# Strand pairing and side-chain packing in a minibinder against a ComEC/Rec2 protein

A site that combines a β-strand edge, hydrophobic side chains and polar loops poses a mixed chemical problem. A partner must align its backbone hydrogen bonds, cover nonpolar surface and compensate any charged group that it takes out of water. Here such a site, on a ComEC/Rec2 family competence protein from Lactobacillaceae, was the target of a 66-residue minibinder. All structures and outcomes were computed, and none was measured by experiment.

Target sequence: MKVVHPFTPGLGGNEDSMVLTGQYGGLQFMFTGDLGQDGEKKIIAHYPQLRTDVLKLGHHGSKTSSAPEFIQALQPKVGIISAGRHNRYGHPNQETLATLEQQHVPYFNTQTNGMIRYRFRAHHPGYWETVMKEDAT

Starting binder: QDLNDPNLEVIIEFMKAKPEDLEKVKGFEVLESRNGISVYPPEEKDGIEIIIIFDDNTKILITIRR

Predicted complex (target, then binder):
Amino acid sequence: MKVVHPFTPGLGGNEDSMVLTGQYGGLQFMFTGDLGQDGEKKIIAHYPQLRTDVLKLGHHGSKTSSAPEFIQALQPKVGIISAGRHNRYGHPNQETLATLEQQHVPYFNTQTNGMIRYRFRAHHPGYWETVMKEDAT
Amino acid sequence: QDLNDPNLEVIIEFMKAKPEDLEKVKGFEVLESRNGISVYPPEEKDGIEIIIIFDDNTKILITIRR
Repeated sequence: MKVVHPFTPGLGGNEDSMVLTGQYGGLQFMFTGDLGQDGEKKIIAHYPQLRTDVLKLGHHGSKTSSAPEFIQALQPKVGIISAGRHNRYGHPNQETLATLEQQHVPYFNTQTNGMIRYRFRAHHPGYWETVMKEDAT
Repeated sequence: QDLNDPNLEVIIEFMKAKPEDLEKVKGFEVLESRNGISVYPPEEKDGIEIIIIFDDNTKILITIRR
């Protein structure tokens, strides 16, 4: 697992949120936290060739994250949203879902799919599994 | 662990962190967490477990087992 962001140690706040990447079961994974859209744009400017297969979306699918340019540059095959079922902020936001749908990125959401698993063994394709046994949207 | 060993299964799970998970972060992973990601040291009971807790309270559990 490798650190993509921050590029240098920061003072805290959402703009210093870590972004991690790693390869698992033949897929490239990218995991984000509370990093906002400005930080996302800096990542793709710093790494213009950066791609991922699986993107864990930031900030529970908040509209303050998941810049359309970030999603477009990474070209993820699937998104992962971790959000509470009846959260106060309406996460995931419709703006975030619209970005994914406009760019034809299927996604899992813990609200509807429950726990989301990816399972693999060496030299075998991995597969997705959910507690609710629903496909990605 | 040897991820090239086909007898090992790797499981990556995405979920919401529970309050007890956040207690572990404060006691163990706080040194690495600055509005970012908290990583627990691996445990080697029935294999290896790696817990990553993001500042948006997403828990990622990576299990490597036979």

Each variant was made from, and compared with, the best design up to that point, termed the parent sequence. Residues belong to the binder unless assigned to the target.

## The paired strand and the polar patch

The predicted binding call for Val10→Trp with Thr58→Asn was a large loss. Val10, in the first strand, had packed against target Phe120 and paired with its backbone, while Thr58, in the sixth, had hydrogen-bonded to target Lys56 and Ser82. The variant could not be placed reliably on the target, and the two effects could not be separated.

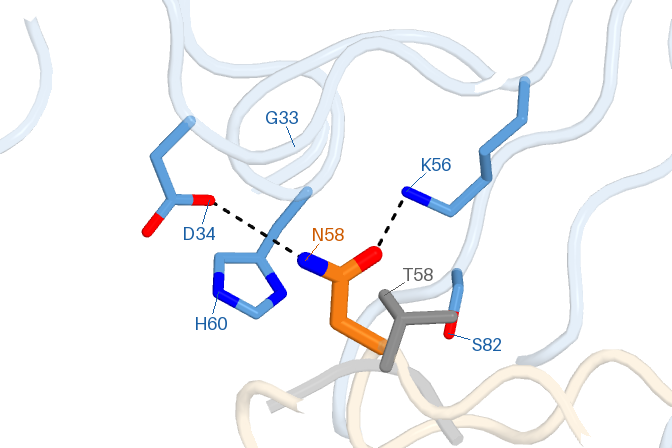
Thr58→Asn near target Lys56 and Ser82, with the old side chain gray, the new one orange and target residues blue. Here and below, any dashes link polar atoms that lie close in one sampled model; a bond that most other predictions lack is treated as absent in the text.

After Leu3→Asp, Lys16→Phe, Arg34→Asn and Asp55→Trp, the binder was predicted to bind more loosely. Phe16 lay against target Ala83 and Gly84, and Asn34 bonded to the backbone of target Asp16. However, fifth-strand Asp55 gave up its hydrogen bonds to target Ser17 and Asp34, and neighboring Asp56 lost target His59. These polar losses may have outweighed the gains.

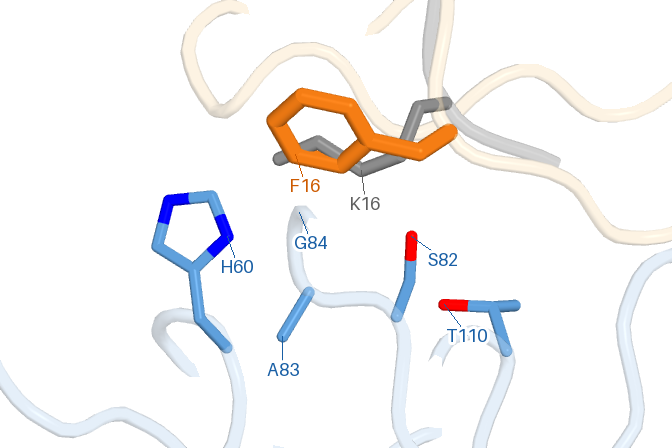
Lys16→Phe beside target Ala83 and Gly84.

In the model, Ile11→Leu left the binder holding the target far less tightly. Ile11 had rested against target Arg117 and Arg119, and the variant had no dependable binding mode. Because the two side chains are isomers, shape was the probable cause: β-branched isoleucine favors an extended strand more than leucine does.

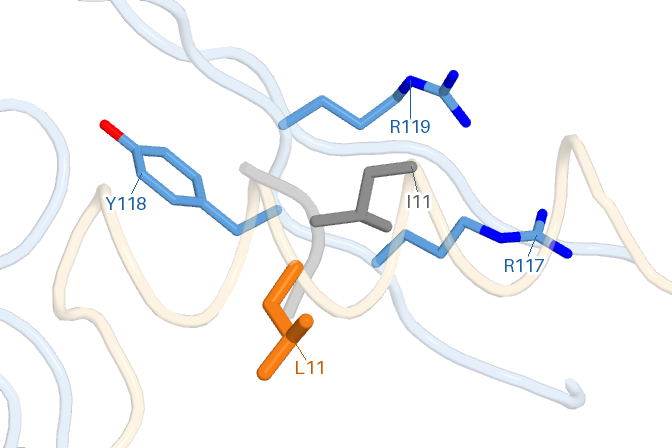
Ile11→Leu overlaid on the parent's pose, with target Arg117 and Arg119.

The variant carrying Glu13→Asp and Ile52→Val was predicted to perform on par with the parent sequence, which was retained. The shorter acid kept the salt bridge to target Arg117 and the packing on target Met115. Val52 no longer reached target Met1, suggesting that this fifth-strand contact was dispensable.

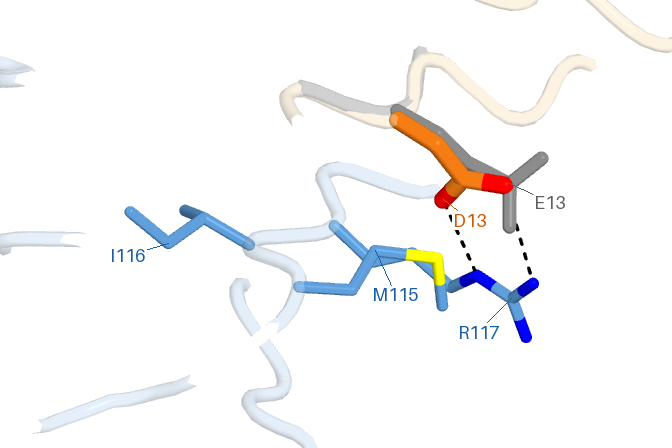
Glu13→Asp beside target Met115 and Arg117.

With Pro6→Tyr and Val10→Ile, the modelled complex seemed more loosely bound. Ile10 preserved both interactions with target Phe120, and Pro6, in the opening loop, had only grazed target Arg121 and Ala122. The contacts did not explain the decline.

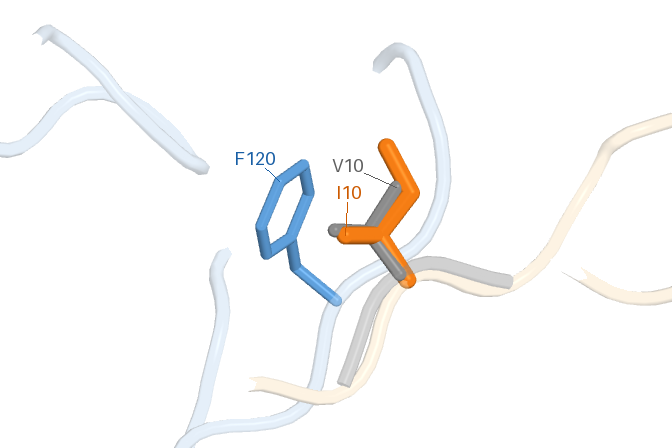
Val10→Ile beside target Phe120.

## The flank near the target's amino terminus

The Ile50→Arg variant looked like a better binder in the prediction and became the parent sequence. Ile50, in the fifth strand, had made no persistent contact, whereas arginine packed against target Met1, plausibly through its longer reach. No salt bridge appeared, and Asp56 ceased to pack against target His59.

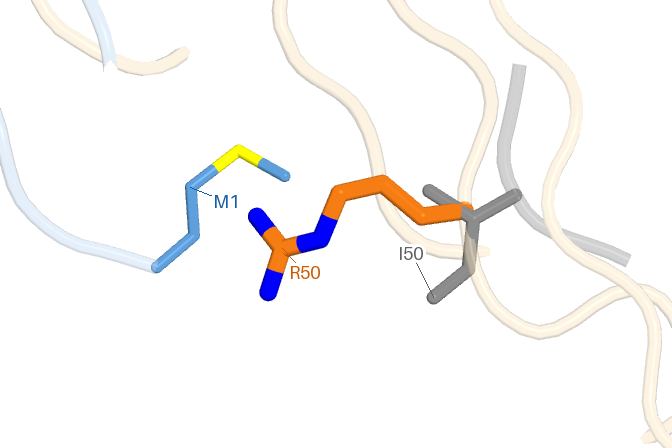
Ile50→Arg beside target Met1.

The computed binding call for Glu32→Arg with Arg34→Lys was no change, and neither was kept. These second-strand positions exchanged glancing contacts with target Met18 and Asp16 for packing of Lys34 against target Gly12, while Asp56 regained its packing on target His59.

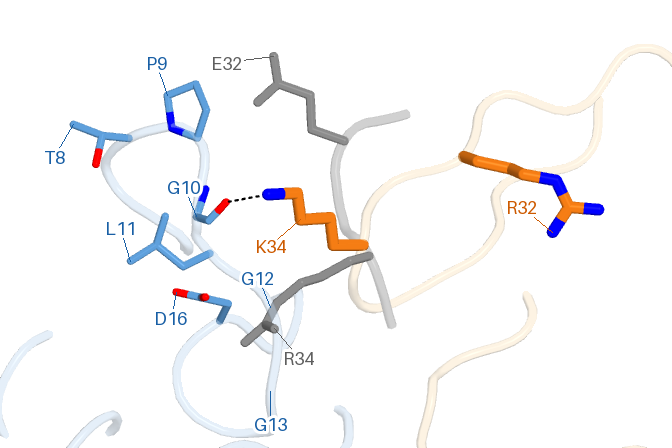
Arg34→Lys and Glu32→Arg, with target Gly12 and Asp16.

## The first and fifth strands

After Val10→Asp, the binder was expected to bind far more loosely. No credible complex remained in which to pair with target Phe120. Aspartate is a poor strand former and is costly to desolvate beside an aromatic ring, either of which could account for the result.

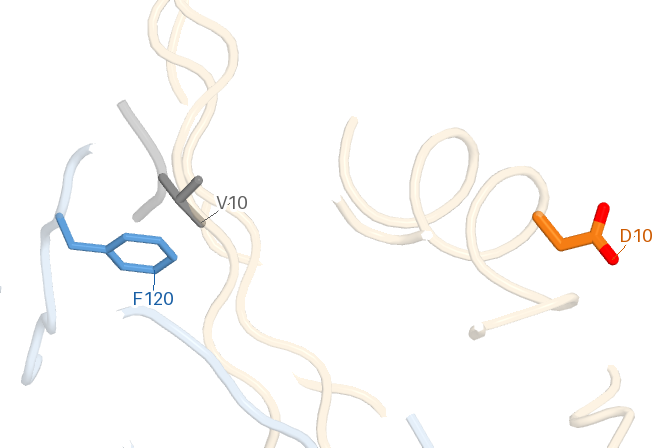
Val10→Asp overlaid on the parent's pose, with target Phe120.

By prediction, Asn7→Trp with Asp55→Thr left the binder much less tightly bound. The loop backbone at Asn7 had bonded to target Arg121, and Asp55 to target Ser17 and Asp34. Although threonine removed a like charge from beside target Asp34, the variant found no reliable placement, and either mutation could have been responsible.

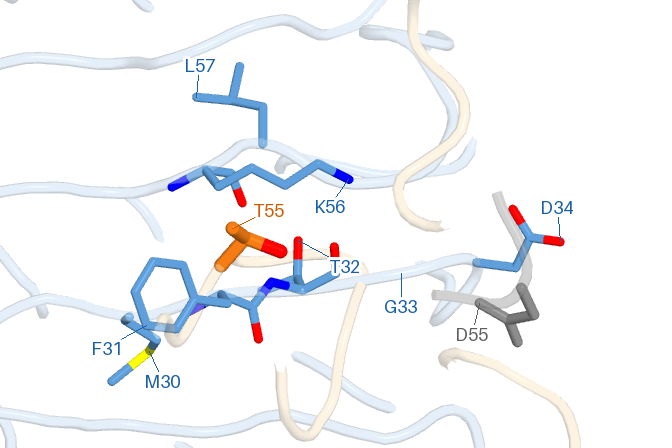
Asp55→Thr overlaid on the parent's pose, with target Asp34 and Lys56.

The variant combining Ile11→Leu and Glu13→Arg was computed to perform far worse than the parent sequence. Its position on the target was uncertain. Arginine replaced the acidic partner of target Arg117 with a like charge, but Ile11→Leu had already caused a large decline alone, so the cost of charge reversal remained unknown.

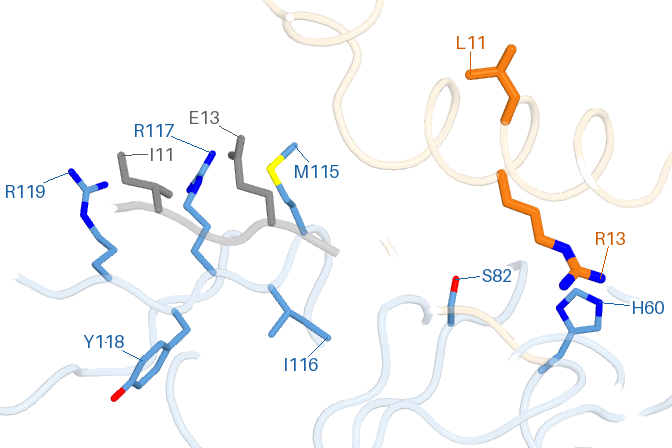
Glu13→Arg and Ile11→Leu overlaid on the parent's pose, with target Met115, Arg117 and Arg119.

With Ile12→Glu and Phe54→Ile, the predicted complex seemed far more loosely bound and lacked a well-defined arrangement. Ile12 had packed against target Tyr24 and Phe29, and Phe54 against target Leu20, Phe31, Thr32 and Gly33. Burying a carboxylate and removing a broad ring may both have disrupted this largely nonpolar contact.

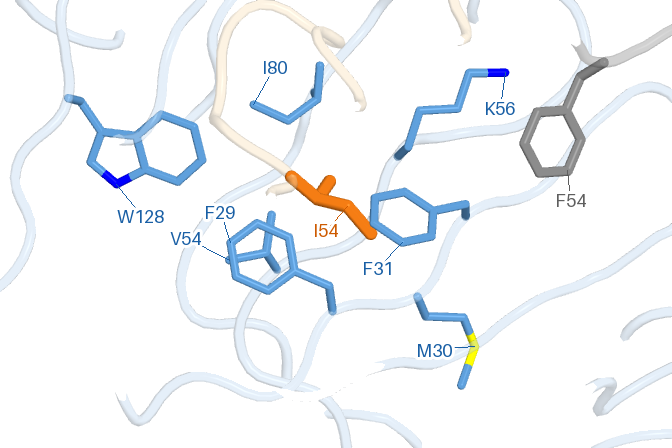
Phe54→Ile overlaid on the parent's pose, with target Phe29 and Phe31.

## The hydrophobic face and its rim

The variant with Leu3→Ala and Ser33→Ala looked neither better nor worse in the model and was set aside. Leu3 had touched target Tyr24, and Ser33 target Met18. Both contacts disappeared, perhaps offset by a new hydrogen bond from Asn35 to the backbone of target Gly13.

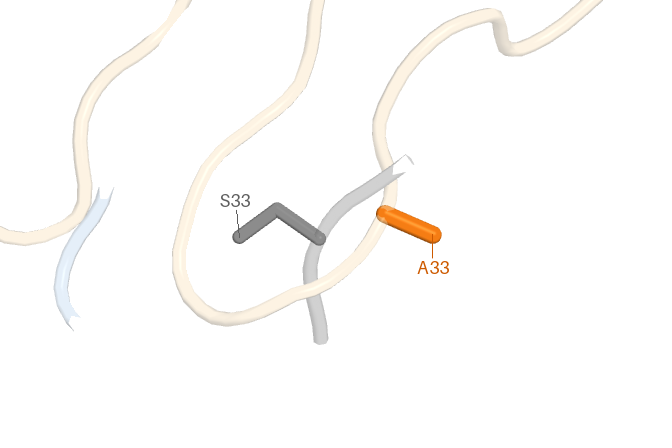
Ser33→Ala, with the old binder overlaid on the new pose and no target residue close enough to draw.

The predicted binding call for Ile12→Val with Lys16→Arg was a gain, and both entered the parent sequence. Val12 kept its packing on target Tyr24 and Phe29 and now also packed against its backbone partner, target Tyr118. Where lysine had only brushed the surface, Arg16 hydrogen-bonded to target Ser82 and lay against target Ala83 and Thr110. Gln1 also engaged the target around Tyr24, while some contacts elsewhere lapsed. Neither mutation could be credited alone.

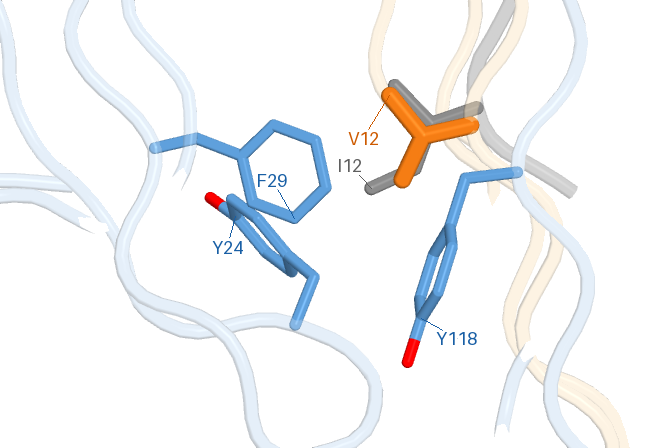
Ile12→Val among target Tyr24, Phe29 and Tyr118.

After Gly27→Asp and Glu32→Leu, the binder was predicted to bind more tightly, and both were carried forward. Loop position 27 made no lasting contact in either form. Leu32 packed against target Met18 as glutamate had, possibly offering a better match to that nonpolar side chain. Asn35 and Asp55 gained hydrogen bonds to the target backbone at Asp34 and Thr32, respectively.

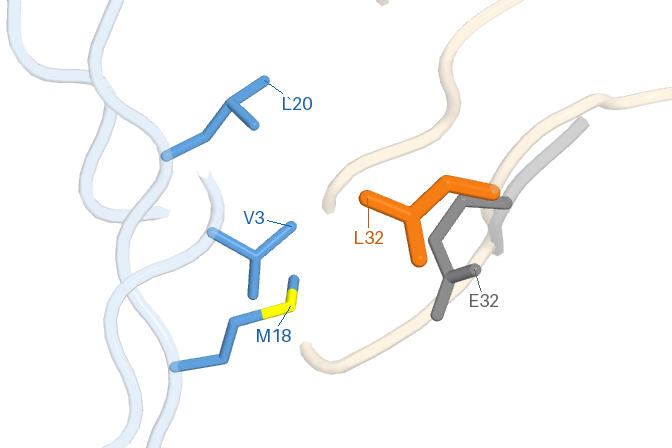
Glu32→Leu near target Val3, Met18 and Leu20.

## The binder's loops and adjoining strands

According to the model, Lys18→Arg with Asn57→Gly left the binder less tightly bound. Neither new loop residue engaged the target, although Asn57 had lightly touched target His60 and Ser82. Ile52 and Phe54 gained packing, but backbone bonds from Leu8 to target Ala122 and from Asn35 to target Asp34 were lost. Glycine may have loosened its loop, though the local contacts explained little.

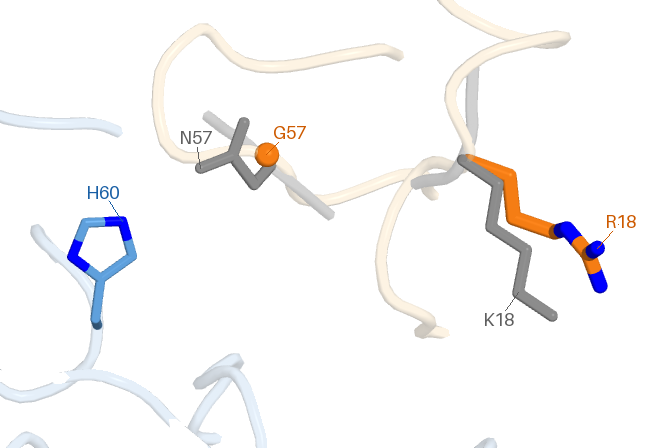
Asn57→Gly and Lys18→Arg, with target His60.

The variant bearing Arg16→Lys, Ser33→Ala, Asn57→Asp and Lys59→Met was predicted to perform worse than the parent sequence. Asp57 gained hydrogen bonds to target His60 and Ser82, while Ala33 and Met59 made little or no contact. Lys16 packed against target Gly84 but lacked arginine's bonds to target Ser82, and Asn35 lost its bonds to target Asp16 and Asp34. The exchange appeared unfavorable overall.

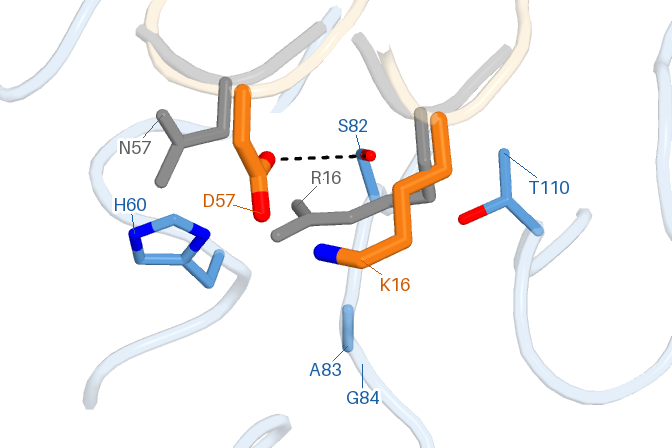
Arg16→Lys and Asn57→Asp near target His60, Ser82 and Gly84.

With Phe28→Trp, Ser33→Asp, Asp46→Asn and Thr63→Ile, the computed complex seemed more tightly bound, and all four were adopted. None of these positions, two in loops and two in strands, held a steady target contact before or after, and Arg16 lost its hydrogen bonds to target Ser82. The contacts therefore did not explain the gain, which may have arisen within the binder's own fold.

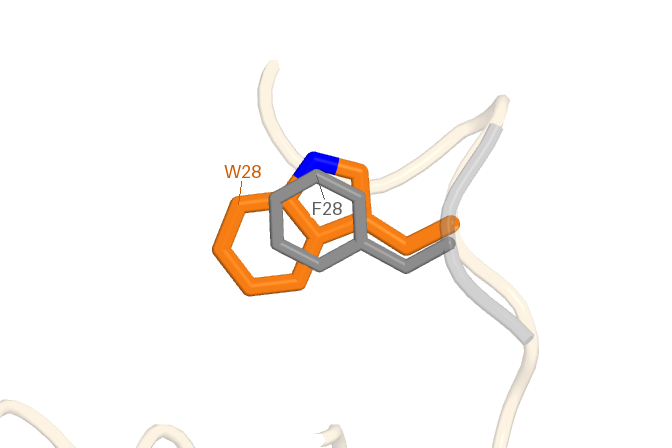
Phe28→Trp, with no target residue close enough to draw.

The variant with Glu9→Trp and Val10→Gln looked like a far worse binder in the prediction. Glu9 had rested on target Arg121, and Val10 on target Tyr24, Gly25 and Phe120. No trustworthy complex emerged, consistent with a poor tolerance of polar groups at position 10, although Trp9 may have contributed.

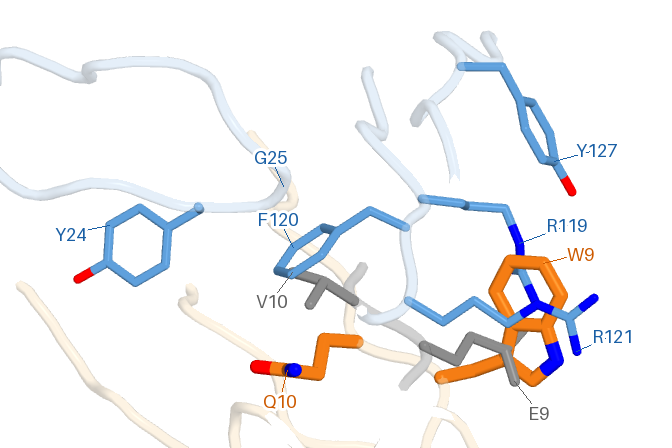
Val10→Gln and Glu9→Trp near target Tyr24, Phe120 and Arg121.

## The interface as a whole

The best design combined Ile12→Val, Lys16→Arg, Gly27→Asp, Phe28→Trp, Glu32→Leu, Ser33→Asp, Asp46→Asn, Ile50→Arg and Thr63→Ile. It was predicted to bind far better than the starting binder, through a confidently modelled interface.

Final binder: QDLNDPNLEVIVEFMRAKPEDLEKVKDWEVLLDRNGISVYPPEEKNGIERIIIFDDNTKILIIIRR

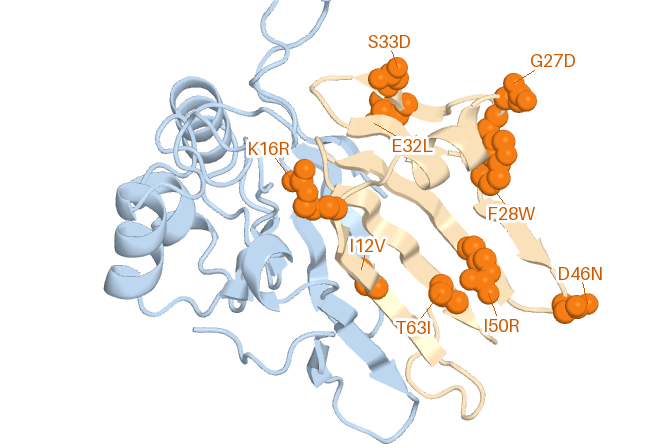
The final complex, with the target pale blue, the binder pale orange and side chains that differ from the start as orange spheres.

The predictions favored a first strand whose positions 10, 12 and 14 paired with the target backbone at Phe120, Tyr118 and Ile116. The preferred side chains were β-branched and nonpolar: valine at 10, isoleucine at 11, and valine or isoleucine at 12. Phe14, never varied, lay against target Phe29, Phe31 and Trp128, and either acid at 13 could pair with target Arg117.

Around this strand, the favored designs carried arginine at 16 and 50 and leucine at 32, although only Arg50 was tested alone. They also retained Asp55, Asp56, Asn57 and Thr58, which finally lay against target Lys56, His60 and Ser82. The predictions argued against aspartate at 10 and leucine at 11 and, less directly, against bulk at 10, charge at 12 and replacement of the small polar residues at 55, 57 and 58.